Substitutions in an antibody Fv directed at a DUF1844 protein

The target was a bacterial DUF1844 domain-containing protein, possibly a single domain of it.

Target sequence: MTDPKSAGANPGGTELPGIDFSTLVLSLATSAMVHMGLVPDPEGGAAEKNLALAHQTIDTLEMLHAKTRGNLSDDETKLLQSVLYELRMSYVKARESKPA

Starting Fv, with each chain numbered sequentially: VH: EVQLVESGAEVKKPGASVKVSCKASGYTFTDYYMHWVRQAPGQRLEWMGWILIAINVKKYSQKFQDRVTITRDTSASTAYMELSSLRSEDTAIYYCARQKMSTSSSFVPGYNQYIDYWGQGTLVTVSS VL: QSALTQPASVSGSPGQSITISCTGTSSDIGGGGSVSWFQQHPGKAPKLMLYDVSKRASGVSSRFSGSKSGNTASLTISGLQAEDEADYYCSSLGPNLRFVFGGGTKLTVL

Predicted complex (target, then binder):
């Protein structure tokens, strides 16, 4: 019987990385950074800056913070809190910048 | 060409602190995580922590979290690792190493999570 | 800290193939984790050879190949050459994007 974590039993097939909460948080943080124009979209193409989408992504992380209260490890809690703090600070700076 | 150039060797006494720098060139510094990894003589590689350069988010190994501080200066394209309360066991080569960020275009995080370039290493010797 | 298990040493003659194993758990290697292999010559920084289990880094000879089955990843070097004599480390991502390293394997080319 193959369990969900035994993907390695199919060595010729495509395996996707396992996911954990910290990886999800950092992936969403990357998306927010792309929408703020801080980094290019790693999947290519010219990413258009979109502060409304950045804000929505930060709101998603805030919602996850609320929904996971009391259910995260100390490491997960520290990561999510620091990501939220830094993304909020970056968002404020991006909103205050004038177009050149 | 990508380069990670670390500061020169250091000799320290027990109880002191050391701050190693890692200057990046040949790529966009803010597009990457920077890891710090050390190797004591004859020992395995030991992960110390990372910093997500663009937004200054950090994670430390539990072993080092009370003594290590990782920082960066984006205007200088330079990352730093400071280790305090040095002991003789901290004698090691300290490496910076970069990792490309992952995308989250779906619920599946990016696949290519690996260290691709290392600095030349900084020998820190802790002796009385 | 979790660690990945590698044999302390392996050896082979020029022209032979050898395999270095790297065994972890379902949470690091077995769970679809990204496995990397690094080569380290004495006094030098580690060099990335393989990533994502089997993908070769730029400029790495096709003599280097990788695979994974269950909780064990493998590095195979075919057509051994004297320059392949080095220490080899595997790594994977653990929780919180923490890299976990193997203890290293000294490859001797006889």
């Amino acid at each position: 019987m193959t369990d969900p974590k035994s993907a390695g039993a199919n060595p010729g097939g495509t395996e996707l990385p396992g996911i954990d909460f910290s990886t999800l948080v950092l992936s969403l943080a990357t998306s927010a950074m792309v929408h703020m124009g801080l980094v290019p979209d790693p999947e290519g193409g010219a990413a258009e800056k979109n502060l409304a989408l950045a804000h929505q992504t930060i709101d998603t992380l805030e919602m996850l913070h609320a929904k996971t209260r009391g259910n995260l490890s100390d490491d997960e809690t520290k990561l999510l809190q620091s990501v939220l703090y830094e993304l909020r600070m970056s968002y404020v700076k991006a909103r205050e910048s004038k177009p050149a | 060409e990508v380069q990670l150039v670390e500061s020169g060797a250091e000799v320290k006494k027990p109880g002191a602190s050391v701050k190693v720098s890692c200057k990046a060139s040949g790529y966009t510094f803010t597009d990457y995580y920077m890891h710090w990894v050390r190797q004591a003589p004859g020992q395995r590689l030991e992960w110390m922590g990372w910093i997500l350069i663009a937004i200054n988010v950090k994670k430390y190994s539990q072993k080092f979290q009370d003594r290590v501080t990782i920082t960066r200066d984006t205007s200088a394209s330079t990352a730093y690792m400071e280790l305090s309360s040095l002991r003789s066991e901290d004698t090691a080569i300290y490496y910076c190493a970069r990792q490309k960020m992952s995308t989250s275009s779906s619920f599946v995080p990016g696949y290519n999570q690996y260290i691709d370039y290392w600095g030349q290493g900084t020998l820190v010797t802790v002796s009385s | 800290q979790s660690a990945l298990t590698q044999p302390a040493s392996v050896s082979g003659s020029p022209g032979q193939s050898i395999t270095i194993s790297c065994t972890g758990t379902s949470s690091d290697i077995g769970g679809g984790g990204s496995v990397s292999w690094f080569q380290q010559h004495p006094g030098k920084a580690p060099k990335l050879m393989l990533y994502d289990v089997s993908k070769r880094a730029s400029g790495v000879s096709s003599r280097f190949s990788g695979s994974k089955s269950g909780n064990t990843a493998s590095l195979t070097i075919s057509g051994l050459q004297a320059e392949d004599e080095a220490d080899y480390y595997c790594s994977s991502l653990g929780p919180n994007l923490r890299f976990v390293f193997g203890g290293g394997t000294k490859l001797t080319v006889l």

All structures and outcomes described here were computed from models of the binding interface, not measured.

1. The first round placed valine in place of heavy Ile55, serine in place of light Gly30 and valine in place of light Pro95. This binder was predicted to underperform the starting design. In CDR-H2, Ile55 had rested against target Met33, Glu86 and Leu87, whereas the shorter valine reached only Met33. Both light positions remained marginal, so lost packing was a plausible, though unisolated, cause.

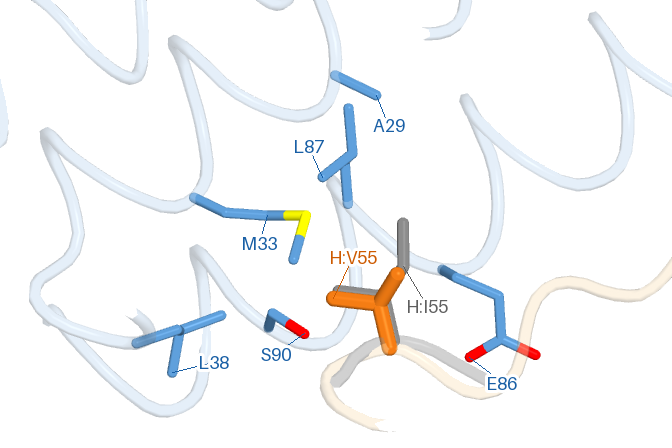
Valine in place of heavy Ile55 near target Met33, Glu86 and Leu87, with the old side chain gray, the new orange and target residues blue. The close-ups each come from a single predicted structure, whose polar contacts are dashed; only those that persist from model to model count as bonds in the text.

2. Leucine in place of heavy Tyr33, serine in place of light Gly31 and alanine in place of light Pro95 together reduced predicted affinity. Gly31, in CDR-L1, had formed a backbone-to-backbone hydrogen bond with target Gly18, which serine lost, perhaps because glycine permits backbone angles other residues disfavor. Leucine also gave up a faint contact with target Leu26, leaving the cause uncertain.

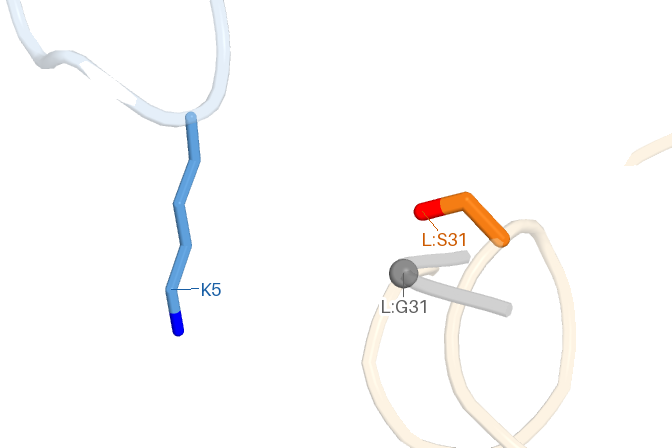
Serine in place of light Gly31, with target Lys5.

3. Tyrosine in place of heavy Trp50, threonine in place of heavy Val57 and arginine in place of light Asn96 seemed to hurt modelled binding severely. The original residues had engaged the target's helices: Trp50 at Leu26, Val57 at Val83 and Glu86, and Asn96 through a hydrogen bond to Ser22. The variant could not be placed reliably, and no single substitution could be blamed.

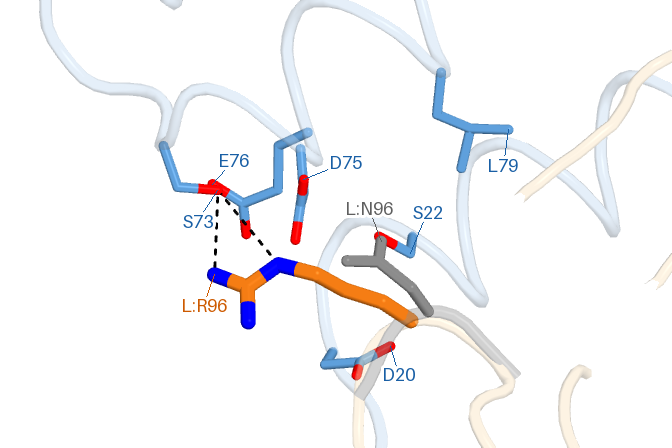
Arginine in place of light Asn96, with target Asp20, Ser22 and Asp75 among the residues drawn.

4. With glutamate in place of heavy Asp31, binding was expected to be on par with that of the current lead, still the starting design. Both acids lay against target Pro40, a loop residue offering no partner for their charge.

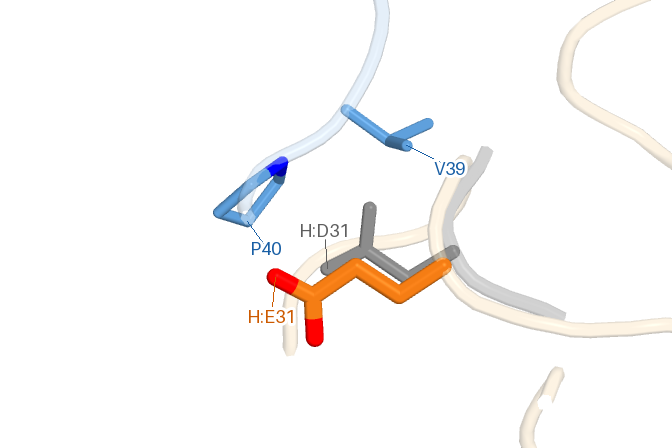
Glutamate in place of heavy Asp31, beside target Val39 and Pro40.

5. Against the current lead, the variant with threonine in place of heavy Ile55 was predicted to be a far weaker binder. No dependable binding arrangement emerged. Threonine is branched like isoleucine but shorter and polar, which suggested that the patch around target Met33 and Leu87 needed hydrocarbon bulk.

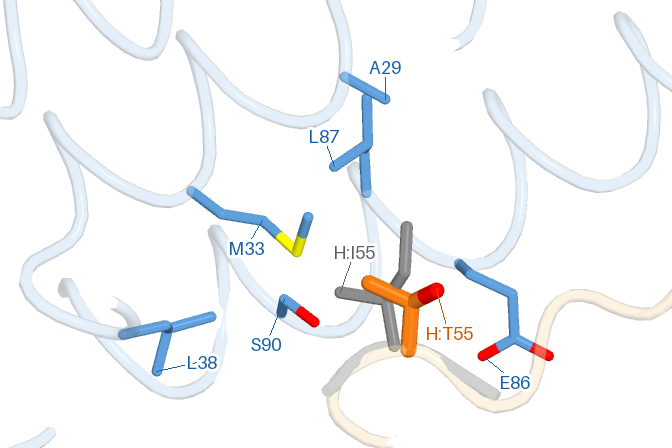
Threonine in place of heavy Ile55, with target Met33, Glu86 and Leu87.

6. The binder with serine in place of heavy Asp31, valine in place of heavy Ser102 and alanine in place of heavy Ser105 roughly matched the current lead in prediction. Contact with target Pro40 loosened and a backbone hydrogen bond from position 102 to target Thr30 disappeared. Heavy Met101 settled against Thr30, possibly compensating.

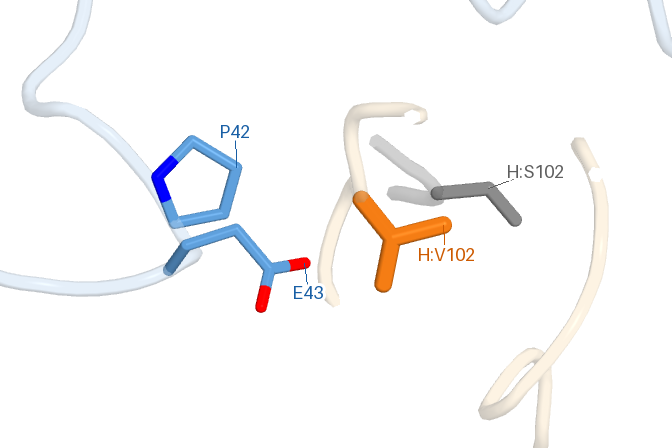
Valine in place of heavy Ser102, with target Pro42 and Glu43.

7. Tyrosine in place of heavy Asp31, valine in place of heavy Ala54 and serine in place of heavy Tyr111 were together about neutral for predicted affinity. Tyrosine added target Val39 to the Pro40 contact, and valine pressed against target Met33, Leu38 and Val39. However, heavy Leu52 lost Met33, so gains and losses may have cancelled. Position 111 had no consistent contact in either form.

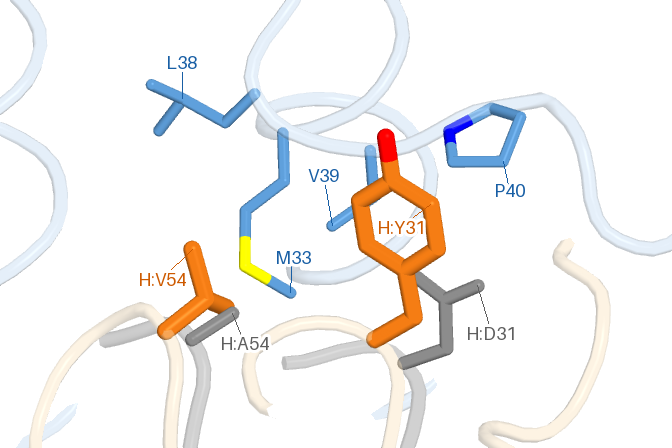
Tyrosine and valine in place of heavy Asp31 and Ala54, with target Met33, Leu38, Val39 and Pro40.

8. Aspartate in place of heavy Ile55, arginine in place of heavy Ser102 and phenylalanine in place of light Gly31 appeared to hurt predicted binding greatly. The complex could not be modelled with confidence. A charge at the hydrophobic position 55 was a likely contributor, given round 5, but the other two residues had also made backbone hydrogen bonds, to target Thr30 and Gly18 respectively.

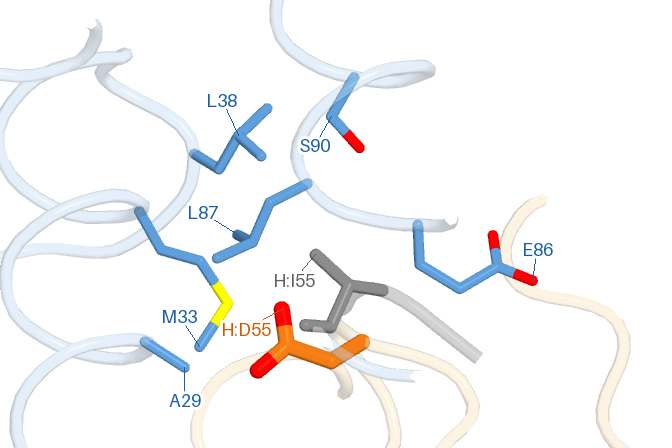
Aspartate in place of heavy Ile55 near target Met33 and Leu87, with the variant superposed on the earlier design's pose.

9. For tyrosine in place of heavy Asp31 alone, binding was expected to be stronger than the current lead's. This CDR-H1 ring covered both target Val39 and Pro40, and probably suited their nonpolar surface better than an acid. Heavy Met101 gained target Thr30, while heavy Thr103 lost target Pro42. The companion substitutions in round 7 had apparently masked the benefit. This variant became the current lead.

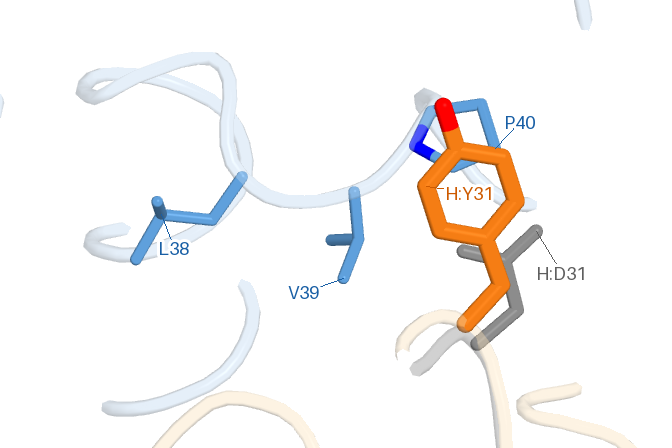
Tyrosine in place of heavy Asp31, beside target Leu38, Val39 and Pro40.

10. The variant with tyrosine in place of heavy Ser104 was predicted to bind about as well as the current lead. Serine had grazed target Glu43, and the ring merely brushed Glu43 and Pro42, apparently finding little surface to bury. It was not retained.

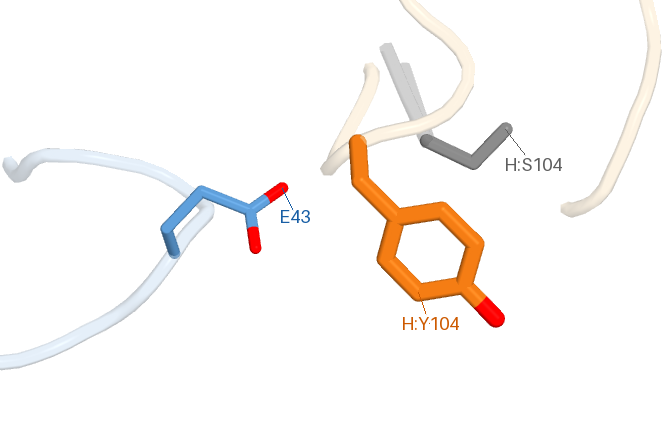
Tyrosine in place of heavy Ser104, near target Glu43.

11. The binder with tyrosine in place of heavy Phe107, asparagine in place of light Asp28 and glycine in place of light Pro95 was predicted to outbind the current lead. Phe107 had only skimmed target Ser27; tyrosine formed a backbone-mediated hydrogen bond there and lay along helical Ser27, Thr30, Ser31 and Val34. Light position 28 stayed clear of the target, position 95 left target Gly18, and heavy Lys59 lost its salt bridge to target Asp75. Tyr107 was the likeliest contributor but was not tested alone. All three substitutions were carried forward.

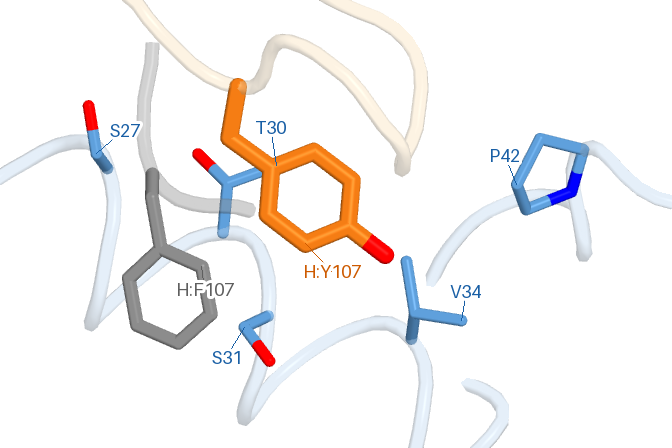
Tyrosine in place of heavy Phe107 near target Ser27, Thr30, Ser31 and Val34, with the old binder superposed on the new pose.

12. Isoleucine in place of heavy Met101, aspartate in place of heavy Ser102 and arginine in place of heavy Tyr111 jointly enhanced predicted affinity. Their own contacts did not explain this, since all three made only glancing ones, and heavy Tyr107 lost much of its packing. Heavy Thr103, however, now met target Val34 and Val39 and hydrogen-bonded to the Pro40 backbone, suggesting a favorable repositioning of CDR-H3. This variant became the current lead.

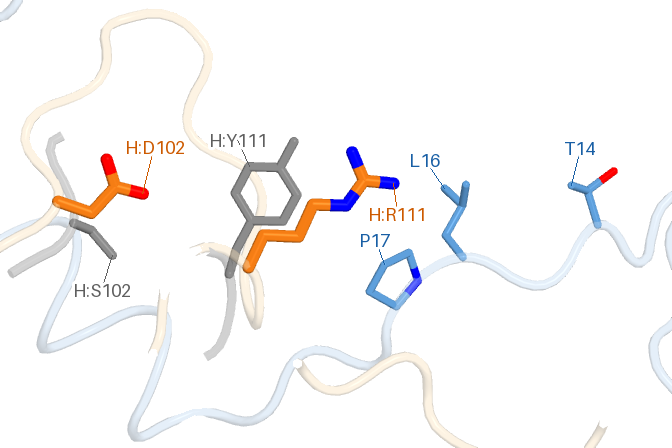
Arginine and aspartate in place of heavy Tyr111 and Ser102, with target Thr14, Leu16 and Pro17.

13. Asparagine in place of heavy Ile55 seemed to hurt modelled binding badly. It kept target Met33 but lost Leu87, and heavy Pro109 came away from target Ile19. As with threonine, a polar side chain appeared ill suited to this site.

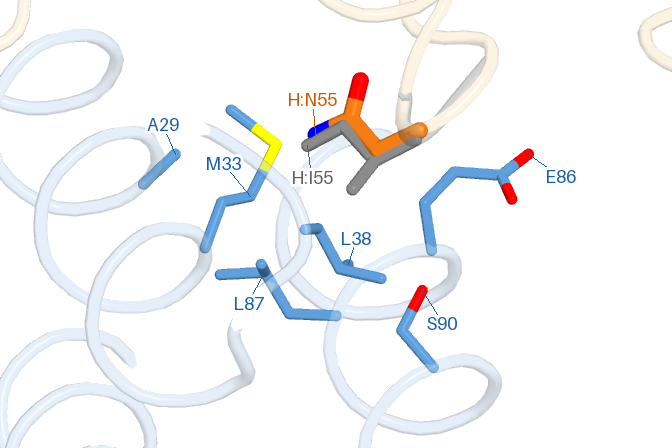
Asparagine in place of heavy Ile55, with target Met33, Glu86 and Leu87.

14. With phenylalanine in place of heavy Leu52, binding was expected to be weaker than the current lead's. The ring kept target Met33 and added Leu26, so the contacts did not account for the decline. The larger, rigid side chain may have fitted less comfortably.

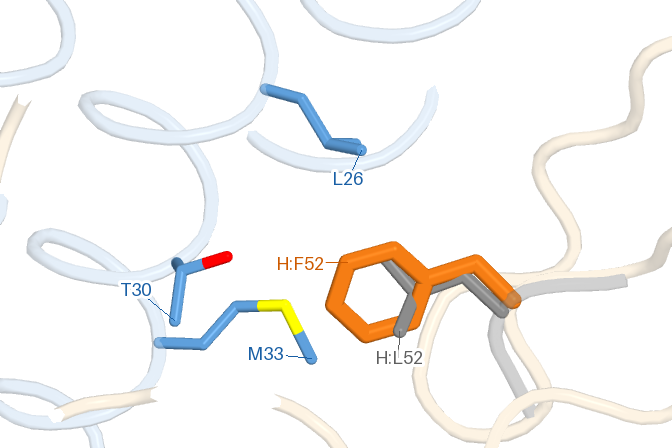
Phenylalanine in place of heavy Leu52, with target Leu26, Thr30 and Met33.

15. Compared with the current lead, the variant with valine in place of heavy Ala54 was probably an equally good binder, according to the prediction. Alanine had lightly touched target Met33, Leu38 and Val39, whereas valine packed against Leu38 alone, with no evident benefit. It was not adopted.

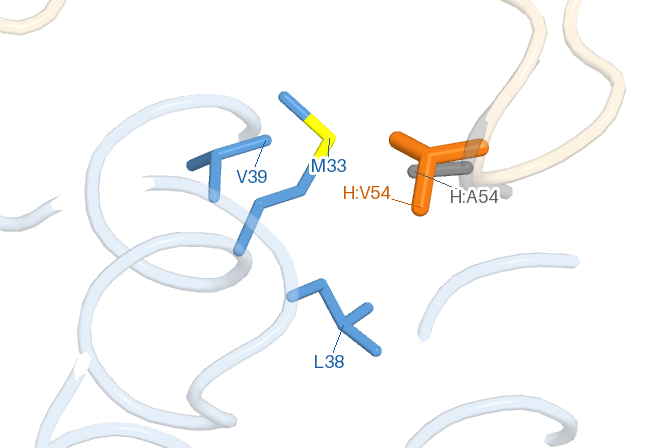
Valine in place of heavy Ala54, with target Met33, Leu38 and Val39.

The best design was that of round 12, which combined heavy Tyr31, Ile101, Asp102, Tyr107 and Arg111 with light Asn28 and Gly95. It had a confidently modelled interface and was predicted to bind far better than the starting Fv.

Final sequence: VH: EVQLVESGAEVKKPGASVKVSCKASGYTFTYYYMHWVRQAPGQRLEWMGWILIAINVKKYSQKFQDRVTITRDTSASTAYMELSSLRSEDTAIYYCARQKIDTSSSYVPGRNQYIDYWGQGTLVTVSS VL: QSALTQPASVSGSPGQSITISCTGTSSNIGGGGSVSWFQQHPGKAPKLMLYDVSKRASGVSSRFSGSKSGNTASLTISGLQAEDEADYYCSSLGGNLRFVFGGGTKLTVL

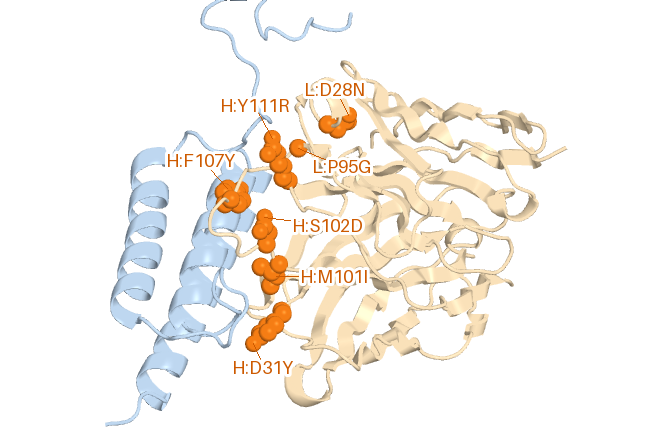
The final complex, with the target pale blue, the binder pale orange and side chains differing from the start as orange spheres.

Overall, the predictions favored nonpolar cover of the target's helices and adjoining loop. The clearest preference was for isoleucine at heavy 55, against target Met33 and Leu87, with leucine at heavy 52 beside it and tyrosine at heavy 31 over target Val39 and Pro40. Less directly supported were heavy Val57 against target Val83, heavy Tyr107 at target Ser27, and heavy Thr103 bonded to the target Pro40 backbone. In the light chain, the favored design kept Gly31 bonded to target Gly18, Asn96 bonded to target Asp20 and Ser22, Leu97 on target Leu26, and Arg98 paired with target Asp75. The predictions argued against shorter, polar or charged residues at heavy 55, phenylalanine at heavy 52 and, more tentatively, replacing light Gly31. Extra bulk at heavy 54 or 104 brought no predicted gain.